The target was the spore cortex-lytic protein from an Oscillospiraceae bacterium, possibly just one domain of it.

Target sequence: MAEQGFITARVFSTDAQLPIEGANVTISQPSQNGTQLLASRLTDRNGNISPIAVDTPDRSESLQAGTPAPFTLVDITVDYPGYERILVENAQVFSGIVTQQNLVLIPLQERPQAWNLTEIFQVSAQNL

Starting nanobody, numbered sequentially along the chain: QVQLQESGGGLVQAGGSLRLSCAASGTTLSIDAAGWYRQAPGKERELVASISRGGSTKYADSVKGRFTISRDNAKNTVYLQMNSLKPEDTAVYYCAVLLGYRYYPRIKYIYWGQGTQVTVSS

Predicted complex (target, then binder):
Amino acid sequence: MAEQGFITARVFSTDAQLPIEGANVTISQPSQNGTQLLASRLTDRNGNISPIAVDTPDRSESLQAGTPAPFTLVDITVDYPGYERILVENAQVFSGIVTQQNLVLIPLQERPQAWNLTEIFQVSAQNL
Amino acid sequence: QVQLQESGGGLVQAGGSLRLSCAASGTTLSIDAAGWYRQAPGKERELVASISRGGSTKYADSVKGRFTISRDNAKNTVYLQMNSLKPEDTAVYYCAVLLGYRYYPRIKYIYWGQGTQVTVSS
């Protein structure tokens, strides 16, 4: 029987310490065959997403006395216009457990030259 | 900046087929990973299908056997072939792509299309 763990997240800003509505929270898994995109949610008015179910290893396949509950690893990205992107690599998701991620976005006060190298080209009028 | 152009949506009778396309332009970066998501009114966005750089695929249980995700790396384009469509497949479908950089810090950005409506009538 396949088992599942869950991820929740709450997203808010550092500058106002207010929840951010409409931020994209995306789960992915790197593997030998490249990254696999999984669930994506938008935050609600309280900065929360509904729980994302993540498949975890079957506990019966790994059981030994004293062995910790099985888990899987995911990457979590958060993006919202005007804020620095958050990447949480290798977040652990345990079978039967809801793991909460509290994520604080930092406003882009200026366009840092080193941080955003691909956007330093003089490409006028295009906003995508 | 990256532009995603989605096409192929529309109205179709139950049992019919549609093929969605999502082409990435305005970039020299290649698609690392891609997926199709859908959102019906009053429901949350759900993953329909995703495909990795190596071609591994994942599908929602509700579409397995009916939908096929594929990619054409030369055209930087991702496709979703939707067969045996049902009224419950009615939703706005969104393309998402993960693009990676080679010559700068290894930063991967996800980009979203604007969505294309798929309506399946009974």

All structures and effects on binding here are a computer model's presumably reasonable guesses, not measurements.

Trial 1 introduced G54D/G100V. The binder's Gly54, in CDR2, made a backbone-to-backbone hydrogen bond with the target's Asn33, while Gly100 in CDR3 had no lasting contact. Against the starting design, our first baseline, the variant ranked far lower for predicted binding. It had no reliable bound structure. Glycine permits backbone angles that are difficult for branched valine, so CDR3 may have been strained, although the two mutations could not be separated.

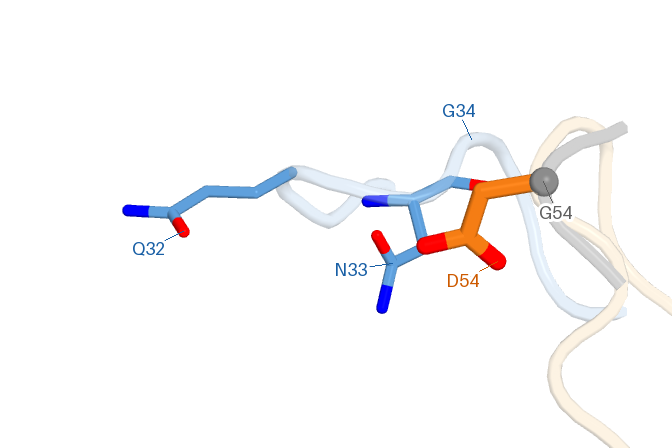
G54D overlaid on the baseline pose near target Gln32, Asn33 and Gly34, with the old side chain gray, the new one orange and target residues blue. Each close-up shows one of several predicted models, with close polar atoms joined by dashes; only those that persist from model to model count as bonds in the text.

Trial 2 combined G35Y/R53H. Gly35 in CDR1 only grazed the target's Leu37, and Arg53 in CDR2 grazed its Asn33. With these mutations, the modelled binder appeared to bind much less tightly. No dependable pose emerged. A tyrosine ring needs far more room than glycine and may have crowded the target's strand around Leu37.

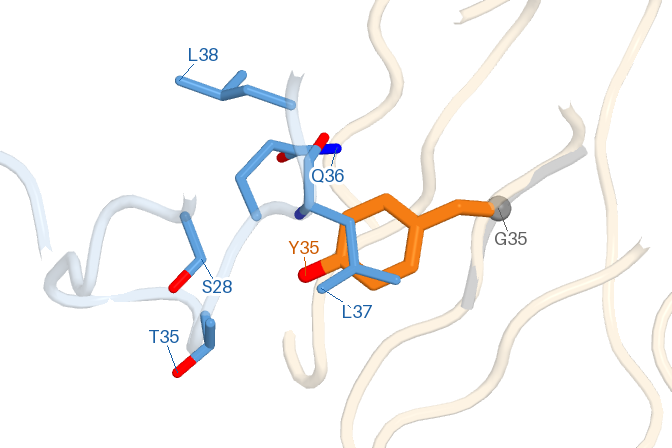
G35Y on the baseline pose, with target Ser28 and Thr35 to Leu38.

Trial 3 tested S56K/I110V. Ser56 in CDR2 hydrogen-bonded to the target's Asn33 and, through its backbone, to Gln36. Ile110 in CDR3 rested against the target's Thr26. The complex was predicted to form far less readily, and its geometry was uncertain. Long, charged lysine is a poor substitute for a short hydroxyl side chain, and valine offers less packing surface than isoleucine. Either could have mattered.

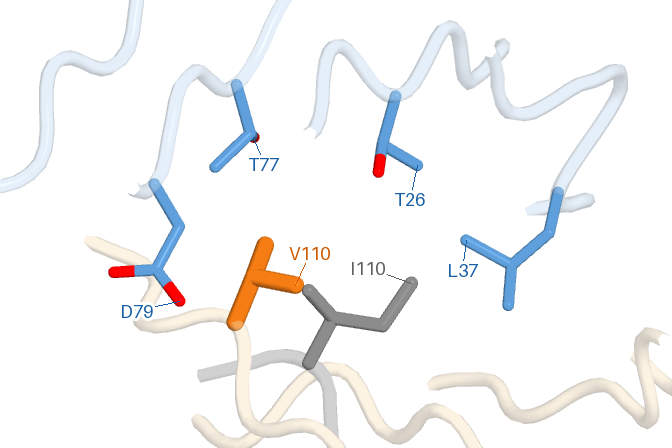
I110V among target Thr26, Leu37, Thr77 and Asp79.

Trial 4 brought together G54D/R106Q/I110M. The binder's Gly54 bonded to the target's Asn33 backbone, Arg106 in CDR3 had no regular partner, and Ile110 lay against the target's Thr26. The binder's computed hold on the target was much weaker. The variant could not be placed with confidence, and the old contacts did not reveal which mutation was responsible.

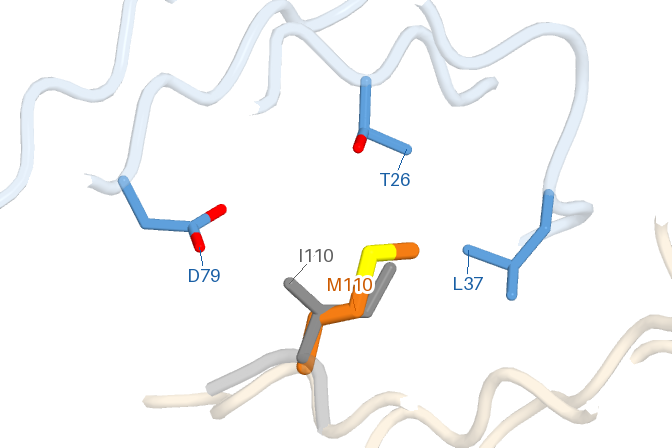
I110M superimposed on the baseline pose, beside target Thr26, Leu37 and Asp79.

Trial 5 paired S52T/G54D, both in CDR2. Ser52 hydrogen-bonded to the backbone of the target's Asn33 and lay against Gly34, while Gly54 made its own backbone bond to Asn33. Predicted affinity increased, and the variant became the baseline.

Thr52 kept the hydrogen bond and extended its packing to the target's Thr35 and Gln36. Asp54 kept the backbone bond and also leaned on Asn33. Elsewhere, the binder's Tyr111 settled against the target's Arg85, while Ser56 lost its bonds to Asn33 and Gln36. Threonine retains a hydroxyl and adds a methyl group, so closer packing plausibly contributed, though neither mutation was tested alone. G54D had also appeared in trials 1 and 4, which showed how much a mutation's outcome depended on its companions.

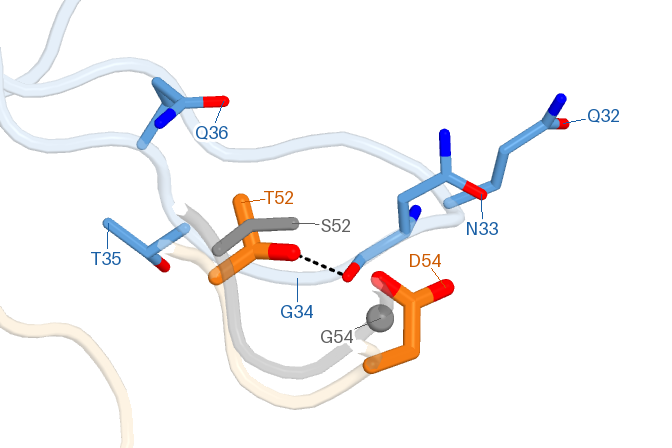
S52T/G54D alongside target residues Gln32 to Gln36.

Trial 6 applied D54R/Y101D. The binder's Asp54 packed and hydrogen-bonded against the target's Asn33, whereas Tyr101 in CDR3 made no consistent contact. Compared with the baseline, the variant ranked far lower for computed binding and lacked a trustworthy pose. Arginine reverses the charge and is much longer than aspartate, so it may have fitted poorly against this target loop.

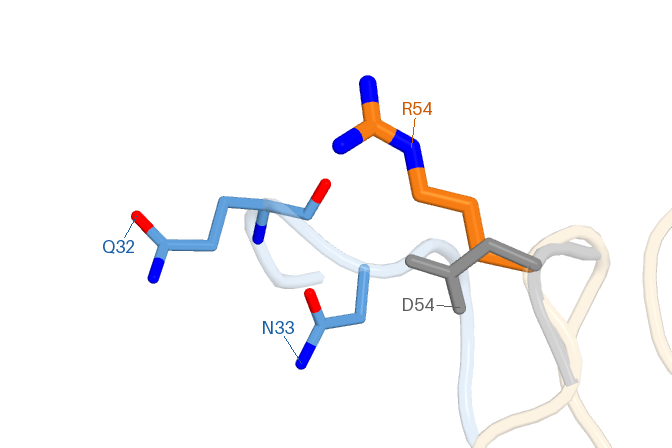
D54R laid onto the baseline pose, near target Gln32 and Asn33.

Trial 7 examined T27N/I110P. Thr27 in CDR1 had no stable contact. In this baseline, the binder's Ile110 packed against the target's Thr26 and Thr77 and made a backbone hydrogen bond to Arg85. The variant appeared to bind far less tightly in the model, with no well-defined complex. Proline restricts the backbone, lacks an amide hydrogen and has little reach, so it could have disturbed both the bond and the packing.

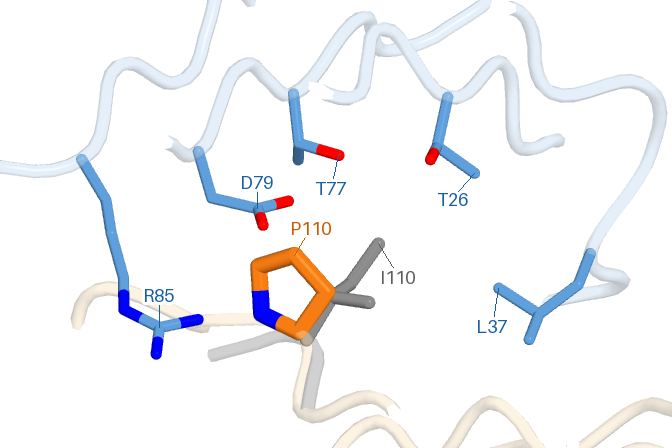
I110P on the baseline pose, with target Thr26, Leu37, Thr77, Asp79 and Arg85.

Trial 8 made two CDR3 mutations, Y103G/Y109R. Tyr103 had no persistent contact, and Tyr109 lay against the target's Arg85. The complex was expected to form much less readily. No convincing arrangement was found. The binder's new arginine may have been repelled by the like charge of Arg85, or the new glycine may have loosened CDR3.

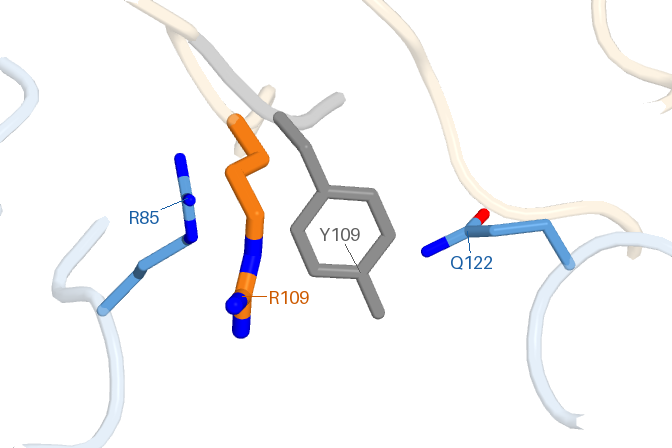
Y109R overlaid on the baseline pose, with target Arg85 and Gln122.

Trial 9 introduced S50T/R106Q. Ser50 in CDR2 hydrogen-bonded to the target's Gln36 and to the backbone of Leu37, against which it also packed. The binder's Arg106 now formed a salt bridge with the target's Glu89. The predicted hold on the target was far weaker, and the pose was unresolved. Neutral glutamine cannot form that salt bridge, and threonine's extra methyl may have been awkward at a position already so closely engaged.

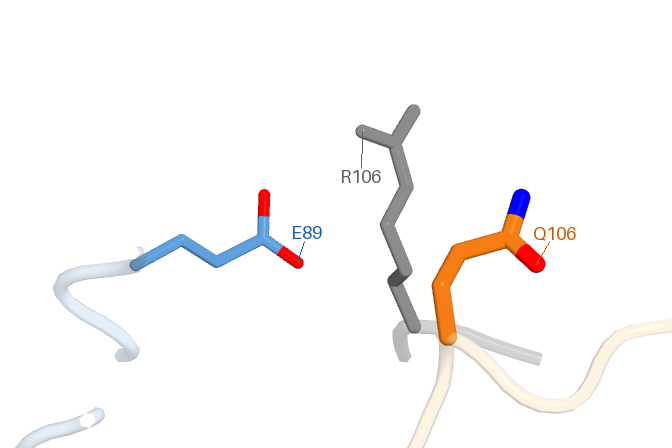
R106Q placed on the baseline pose, near target Glu89.

Trial 10 altered CDR1 with T27I/L29V. Neither Thr27 nor Leu29 touched the target consistently. Computed affinity fell sharply, and no reliable complex was obtained. The contacts offered no explanation, although an indirect effect on the loop's shape was possible.

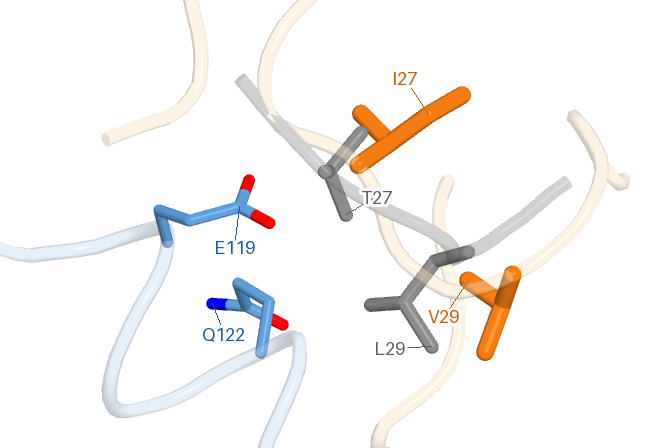
T27I/L29V on the baseline pose, with target Glu119 and Gln122.

Trial 11 tested A34S/G100V. Ala34 in CDR1 just brushed the target's Leu37, and Gly100 still had no regular partner. Set against the baseline, the variant ranked far lower for predicted binding. Its placement was uncertain. G100V had fared similarly in trial 1, hinting that CDR3 needed this glycine, but the added hydroxyl at position 34 could also have contributed.

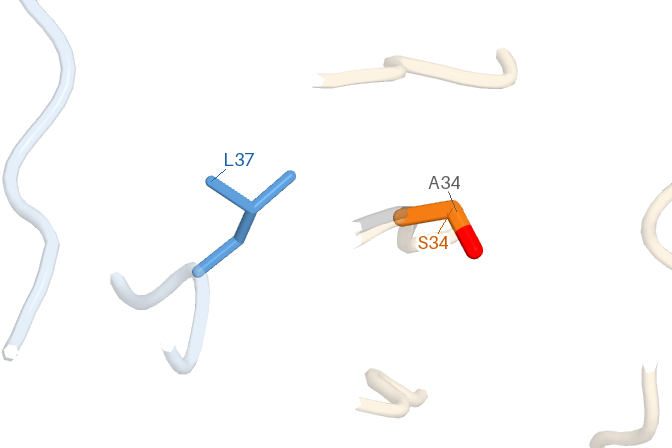
A34S superimposed on the baseline pose, next to target Leu37.

Trial 12 combined Y101D/Y109G/I110M, all in CDR3. Tyr101 had no steady partner, Tyr109 rested on the target's Arg85, and Ile110 touched the target's Thr26 and Thr77 while bonding through its backbone to Arg85. The modelled binder appeared to bind more tightly, and all three mutations passed into the new baseline.

Met110 kept the Thr26 contact and the backbone bond, and reached the target's Leu37 and Asp79 in place of Thr77. Gly109 only skimmed the target's Arg85 and Thr118, but the neighboring binder residue, Lys108, gained a backbone hydrogen bond to Thr118. Asp101 still made no lasting contact. Removing the ring at 109 may have let CDR3 settle while flexible methionine spread across the target's strands. No single mutation could take the credit, especially as I110M and Y101D had each appeared in a much poorer variant.

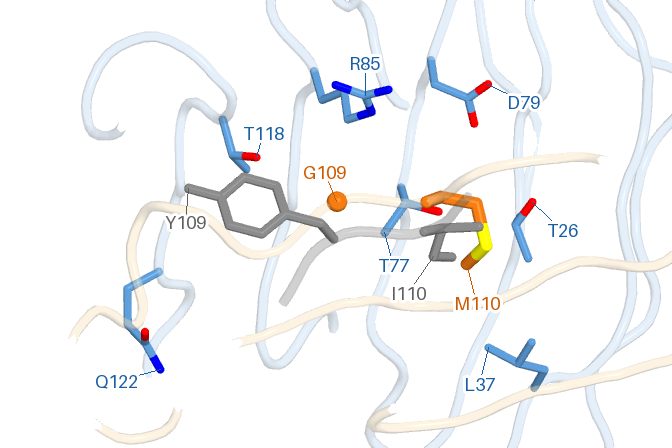
Y109G/I110M with target Thr26, Leu37, Thr77, Asp79, Arg85, Thr118 and Gln122.

Trial 13 paired A33V/G35Y in CDR1. Ala33 nestled against the target's Thr35 and Leu37, and Gly35 lightly touched Leu37. The complex was predicted to form far less readily, with no credible pose. Both mutations added bulk facing the same target strand. Together with trial 2, this suggested that there was little spare room, although G35Y was never tested alone.

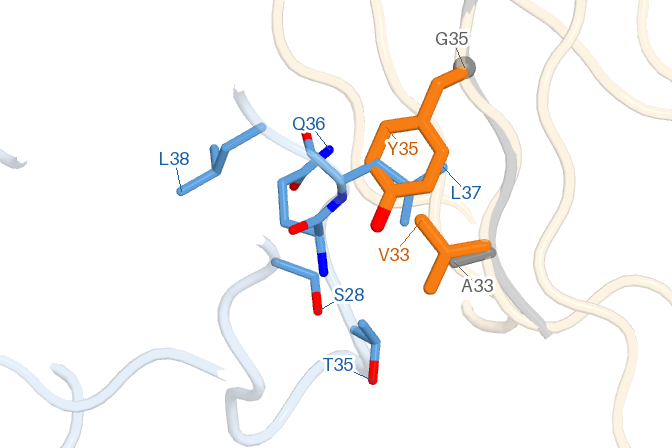
A33V/G35Y laid onto the baseline pose, with target Ser28 and Thr35 to Leu38.

Trial 14 applied K58N/M110L. Lys58 in CDR2 lay along the target's Gln36 and Leu38. The binder's Met110 packed against the target's Thr26, Leu37 and Asp79, with its backbone bonded to Arg85. The computed hold on the target was much weaker, and the bound structure was undetermined. Asparagine lacks lysine's long hydrocarbon stem, and leucine is shorter than methionine and branched, so either may have lost packing.

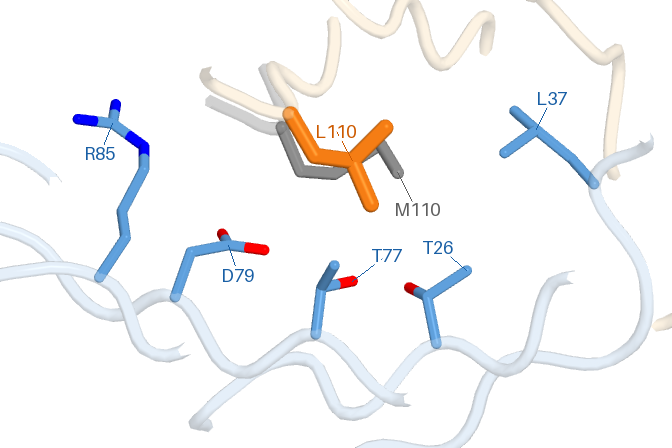
M110L on the baseline pose, among target Thr26, Leu37, Thr77, Asp79 and Arg85.

Trial 15 introduced K108S/G109Y in CDR3. The backbone of Lys108 hydrogen-bonded to the target's Thr118, and Gly109 grazed the target's Arg85 and Thr118. Predicted affinity dropped steeply, leaving no dependable pose. Serine could in principle make the same backbone bond, and tyrosine had occupied position 109 in earlier baselines. The ring may no longer have fitted beside the binder's Met110, or the lysine side chain may have mattered in a way the contacts did not show.

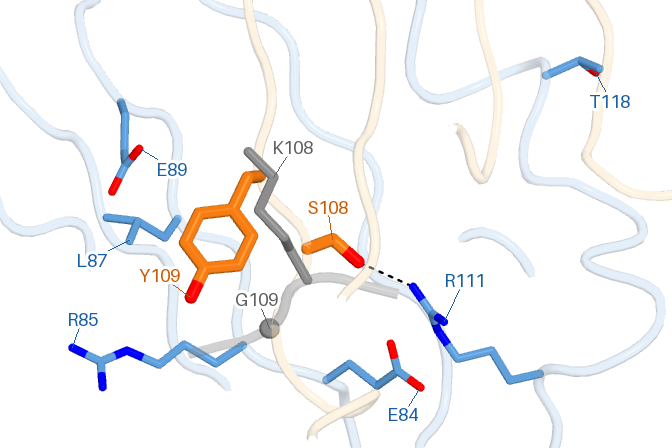
K108S/G109Y with target Glu84, Arg85, Leu87, Glu89, Arg111 and Thr118.

The best design overall came from trial 12 and carried S52T/G54D/Y101D/Y109G/I110M. It ranked far above the starting nanobody for predicted binding, with moderate confidence in its modelled interface.

Final sequence: QVQLQESGGGLVQAGGSLRLSCAASGTTLSIDAAGWYRQAPGKERELVASITRDGSTKYADSVKGRFTISRDNAKNTVYLQMNSLKPEDTAVYYCAVLLGDRYYPRIKGMYWGQGTQVTVSS

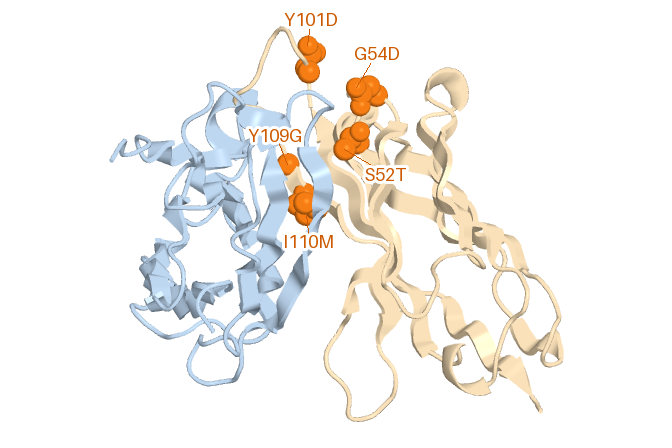
The whole final complex, with the target pale blue, the binder pale orange and side chains that differ from the start as orange spheres.

The predictions favored a binder that closely followed the target's loop and strand from Asn33 to Arg41. On the binder, this meant small residues at 33 to 35, hydrogen-bonding hydroxyls at Ser50 and Thr52, a compact Asp54 against the target's Asn33, and the long stem of Lys58 over its Gln36 and Leu38. The framework, never mutated, also carried much of the interface. Its Tyr37 and Leu47 covered the target's Leu38, Glu44 paired with the target's Arg41, and Arg45 and Trp112 met the target's Asn24 and Ser40.

In CDR3, the favored combination was glycine at 109 and a long, flexible hydrophobic side chain at 110, reaching the target's Thr26, Leu37 and Asp79. The backbones of binder residues 108 and 110 bonded to the target's Thr118 and Arg85, respectively, and the binder's Tyr111 packed against that arginine.

The predictions disfavored variants with added bulk at binder positions 33 to 35 or 50, arginine at 54 or 109, valine at 100, glutamine at 106, or valine, leucine or proline at 110. Because every trial changed several residues, these preferences applied most securely to the combinations tested.